Client: The target is the ADP-ribose pyrophosphatase YjhB, a NUDIX family protein from Verrucomicrobiaceae.

Target sequence: MHPHIPTEARLASRVILIDEQDRVLFFRGTEPLTGKTFWLMPGGGLDTGESFEDAARRELYEETGITAPLSTCVWFRRHRHTWNGQDADQFERFFVARTRSTQAISGTNPDSYMSELRWWSLSELIDSTDDFAPRRIAHLLPAILRADFPELPIDCGV

Starting minibinder: KVTLKQFLKKILGLSPDSDKSLKDLVKKFKKKLNSGEISASKLKRIKKSVPNTEENQEILRFINKVIRYVNGGFSMDSAVIINFMIGQLAKQ

Consultant: Every structure and outcome here comes from prediction, with no binding measured.

Client: What does S75G+I81Q+Q88Y do to the binder?

Consultant: It comes out behind in the prediction. In the parent sequence, S75 hydrogen-bonds to target R10, I81 rests against target F27 and E63, and Q88 grazes the target. The variant has no reliable placement, so its contacts are unknown, though glycine cannot supply serine's hydroxyl.

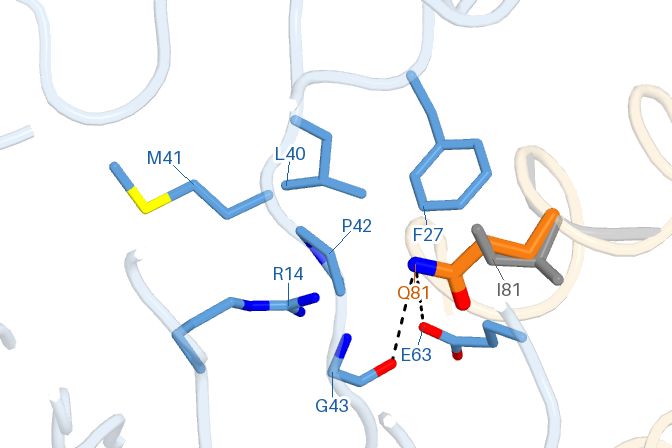
Binder I81Q near target F27, L40 and E63, with the old side chain gray, the new one orange and target residues blue. These views use one predicted model apiece and draw its polar contacts as dashes; only those that persist from model to model count as bonds in the text.

Client: And E58I+R68K+V80I?

Consultant: The calculation disfavors it, leaving the docking uncertain. Binder R68 forms salt bridges with target D47 and E62, while V80 nestles among target F27, G29, F38 and L40. Lysine's shorter reach or isoleucine's extra bulk could be responsible. Binder E58 has no lasting contact to lose.

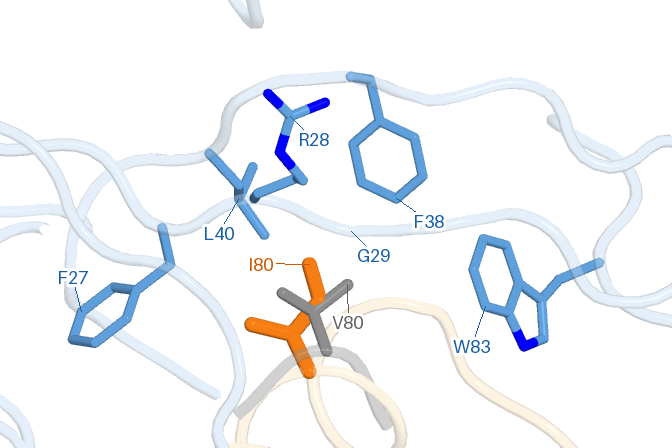
Binder V80I among target F27, G29, F38 and L40.

Client: How about N34P+R61E+R68K?

Consultant: This variant comes out far behind, with no dependable binding geometry. Binder R61 lies against target Y61 and E62, hydrogen-bonding to the latter's backbone, so glutamate there might be repelled. Proline could also distort binder helix 2, and R68 changes again.

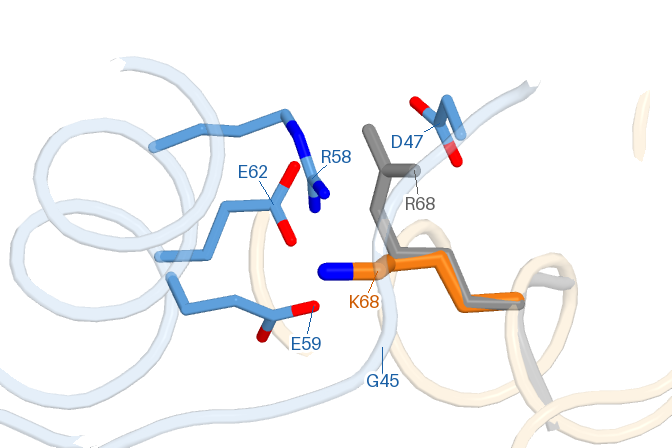
Binder R68K, overlaid on the parent sequence's pose, near target D47, R58 and E62.

Client: What about N34K+M76R+M85L?

Consultant: It is strongly disfavored, and the model cannot place it reliably. Binder M76 sits against target F38, H81 and W83, M85 against target E63, and N34 at the fringe. Arginine may suit that ring-lined patch poorly, but no mutation is isolated.

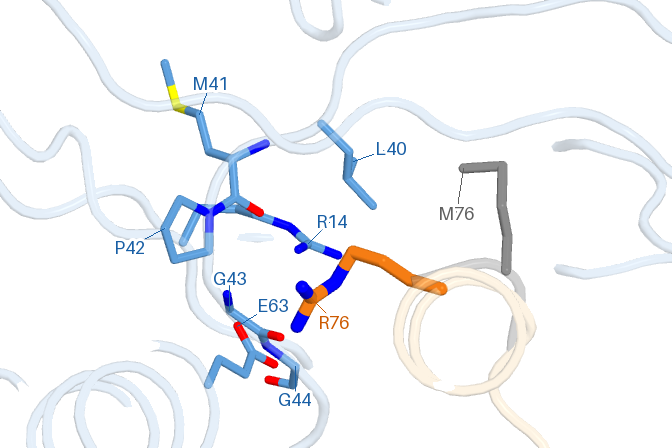
Binder M76R, overlaid on the parent sequence's pose, with target R14, L40 and E63.

Client: And R68Q+M76D+Q88N?

Consultant: The prediction puts it far behind, without a trustworthy arrangement. Glutamine lacks the charge for binder R68's salt bridges, and aspartate may be too short to reach the target rings that M76 meets. Either could matter.

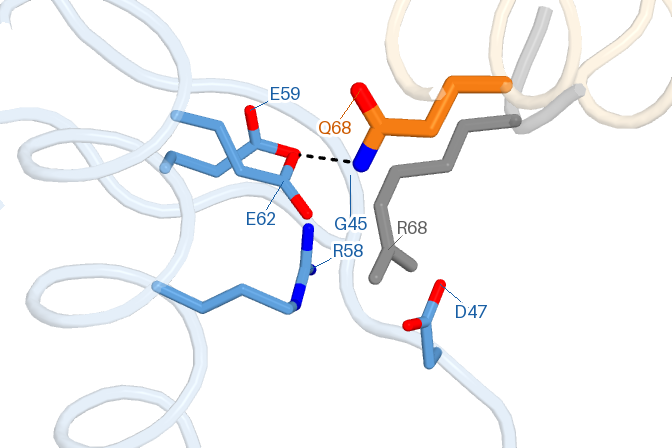
Binder R68Q near target D47, R58 and E62.

Client: What does S78K do alone?

Consultant: The calculation strongly disfavors it. Binder S78, in helix 5, only brushes target R10. The variant's position is uncertain, but a long, positive side chain beside that arginine plausibly brings repulsion or crowding.

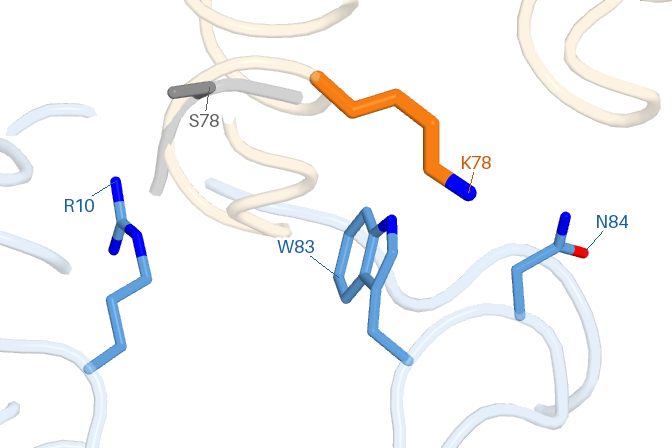
Binder S78K, overlaid on the parent sequence's pose, near target R10, W83 and N84.

Client: And V66A?

Consultant: It comes out about level, so the parent sequence stays. Neither side chain at this helix 4 position steadily touches the target, although binder R61 gains a contact with target G65.

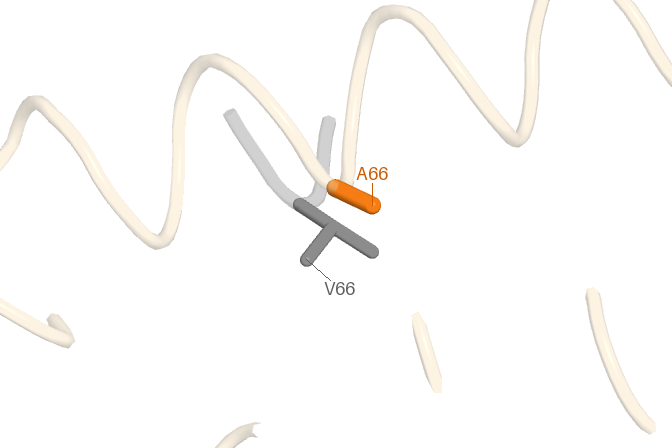
Binder V66A, with no target residue close enough to show.

Client: How does E58L+I81G fare?

Consultant: The prediction is essentially unchanged, and neither mutation is kept. Binder position 58 stays off the interface. Glycine at 81 gives up target F27 and only skims target E63, which binder M85 also leaves. Meanwhile, binder D77 and F84 gain target G44 and I105. A large side chain at 81 seems dispensable.

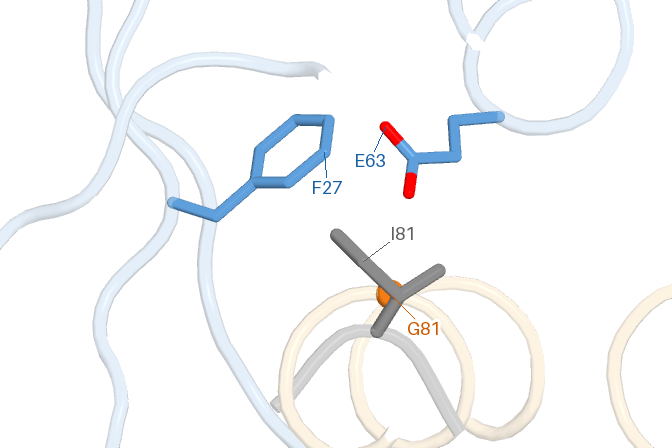
Binder I81G beside target F27 and E63.

Client: What about F84V+M85L?

Consultant: This pair comes out ahead and becomes the parent sequence. Binder V84 meets the same target residues as phenylalanine: F27, E116 and L117. L85 only grazes target E62 and E63, and binder R61 gains target G65. Smaller hydrophobic side chains may seat helix 5 more comfortably, though neither earns individual credit.

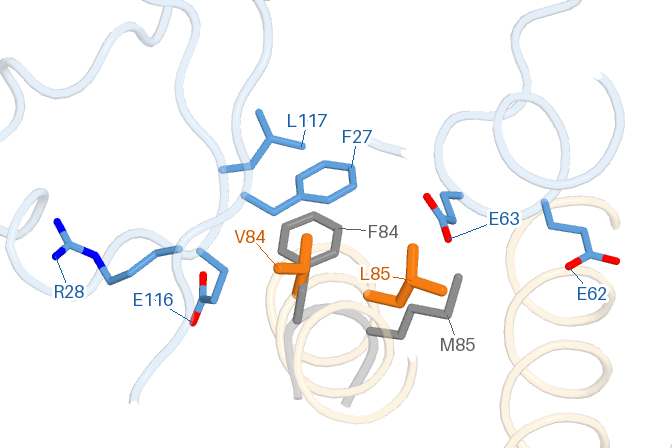
Binder F84V+M85L near target F27, E63, E116 and L117.

Client: And S35E+N64S?

Consultant: The calculation has no real preference, so the parent sequence stands. These binder positions, in helices 2 and 4, make no persistent target contact before or after.

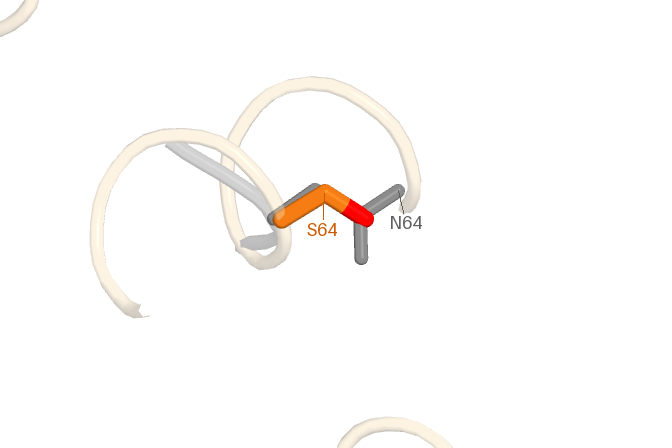
Binder N64S, with no target residue within drawing distance.

Client: What happens with L22I+M76E+I81A?

Consultant: The calculation favors it, and all three mutations carry forward. Binder E76 keeps target F38 and W83 but loses H81, perhaps laying its methylene groups against the rings. A81 keeps target E63 and releases F27, while binder L85 and Q88 settle against target E63 and L117. Trimming position 81 may let the helix sit closer. Binder position 22 stays off the interface.

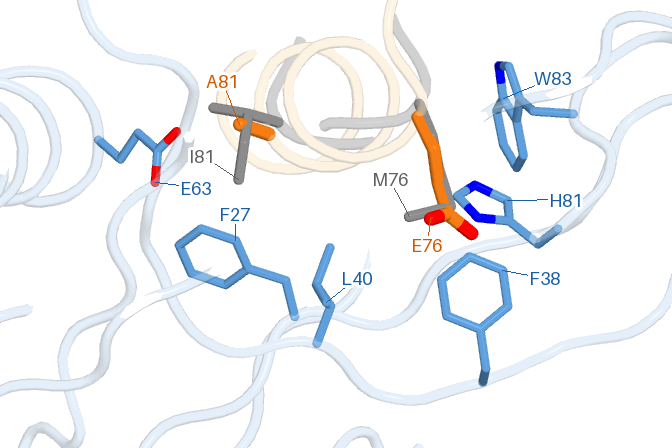
Binder M76E+I81A near target F27, F38, E63 and W83.

Client: And V26A+V80P?

Consultant: That variant falls far behind in the prediction, with no credible docking. Binder V26 touches target M114, and V80 fills the hydrophobic patch around target F27, F38 and L40. Alanine offers less surface, and proline probably disturbs helix 5 where it meets that patch.

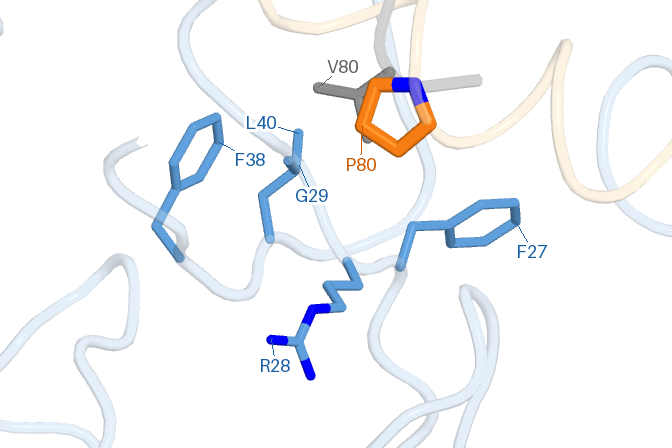
Binder V80P among target F27, G29, F38 and L40.

Client: How about K65R+E76L+K91N?

Consultant: It is heavily disfavored, and its placement is unresolved. Binder K65 pairs with target E59 and E63, E76 lies against target F38 and W83, and K91 touches target T108. Arginine preserves charge and leucine could suit aromatic rings, so shape may matter, but the cause is unclear.

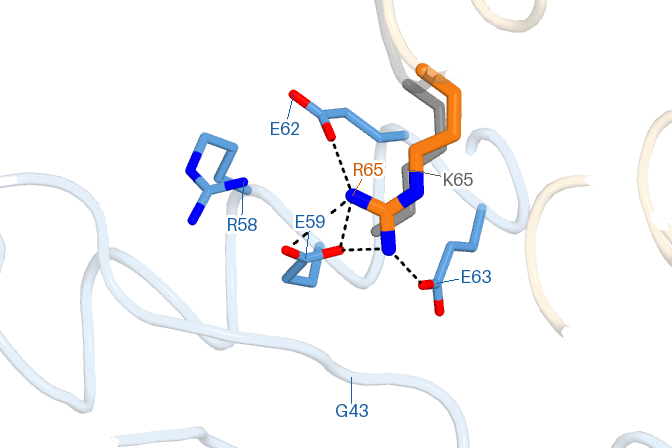
Binder K65R near target E59, E62 and E63.

Client: And F74Y+Q88D?

Consultant: It comes out behind. Binder F74 only brushes target W83, whereas Y74 makes a backbone hydrogen bond to it. Binder position 88 trades target L117 for I105, and binder R61 and K65 gain polar contacts with target E62. These gains don't explain the setback, though aspartate may be unwelcome on this acidic face.

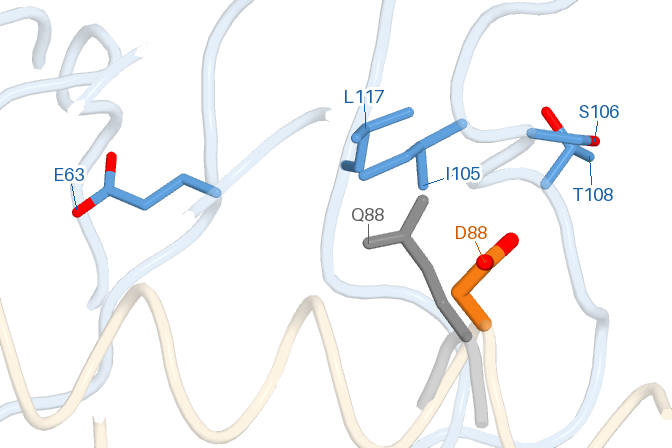
Binder Q88D near target E63, I105 and L117.

Client: What does E58L do by itself?

Consultant: The calculation favors it, making this the parent sequence. Binder L58 has no steady target contact, yet R61 gains a hydrogen bond to target E62's backbone and K65 a salt bridge to its side chain, while L85 loses target E63. The effect looks indirect, perhaps from steadying helix 4 or removing negative charge. Its earlier pairing with I81G came out level, so context seems to matter.

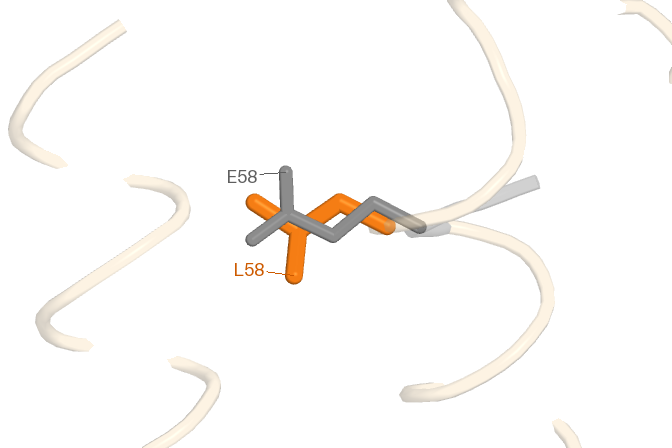
Binder E58L, with no target residue near enough to draw.

Client: And R68A+S78K+A79W?

Consultant: The prediction places it far behind. Binder A68 loses the salt bridges to target D47 and E62. K78 puts positive charge near target R10, supporting the repulsion suspected earlier, and binder S75 loses its hydrogen bond to that arginine. W79 touches target W83, as alanine already does.

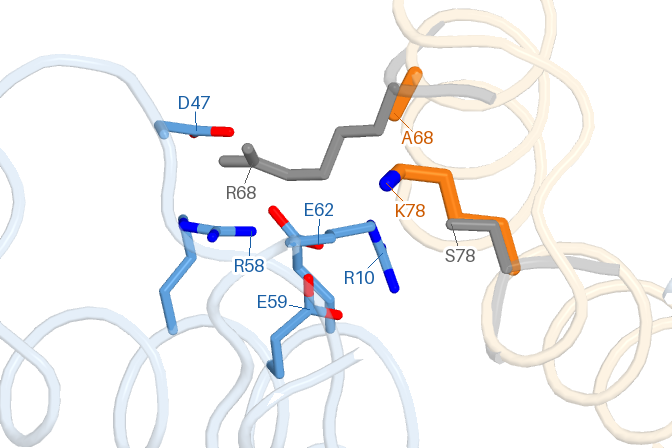
Binder R68A+S78K near target R10, D47 and E62.

Client: What about I22L+S49E+V66A?

Consultant: It comes out ahead and is kept, restoring the original leucine at 22. None of these binder positions steadily touches the target. Binder D77 and V84 even lose target G44 and L117, so the contacts don't explain the gain.

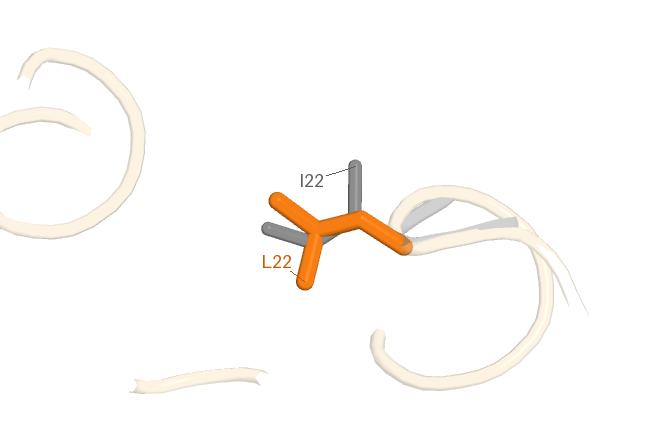
Binder I22L, with no target residue close enough to appear.

Client: Which design is best overall?

Consultant: That last variant, which comes out far ahead of the start and has a confidently predicted interface. It carries S49E+E58L+V66A+M76E+I81A+F84V+M85L.

Final sequence: KVTLKQFLKKILGLSPDSDKSLKDLVKKFKKKLNSGEISASKLKRIKKEVPNTEENQLILRFINKAIRYVNGGFSEDSAVAINVLIGQLAKQ

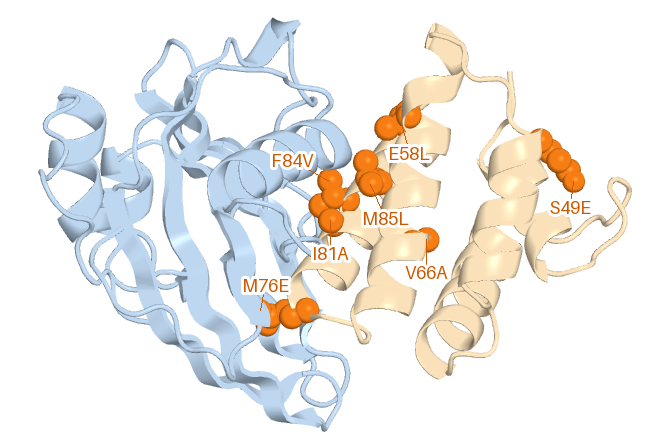
The final complex, with the target pale blue, the binder pale orange and side chains that differ from the start as orange spheres.

Client: So what does this target want from a binder?

Consultant: The predictions favor a positive face on helix 4, with binder R61, K65 and R68 addressing the acidic patch of target D47, E59, E62 and E63. Binder S75 and D77 supply a hydroxyl for target R10 and a negative charge for target R10 and R14.

Along helix 5, they favor compact nonpolar side chains: binder V80 against target F27, F38 and L40, with A79, A81, V84 and L85 around it. Binder E76 lies against target F38 and W83, and Q88 hydrogen-bonds to target E116. Leucine at binder position 58 appears to help indirectly.

The clearest thing to avoid is lysine at binder position 78, beside target R10. Every variant replacing binder R61, K65, R68, S75 or V80 is also disfavored, even with similar side chains, though each includes other mutations that could share the blame.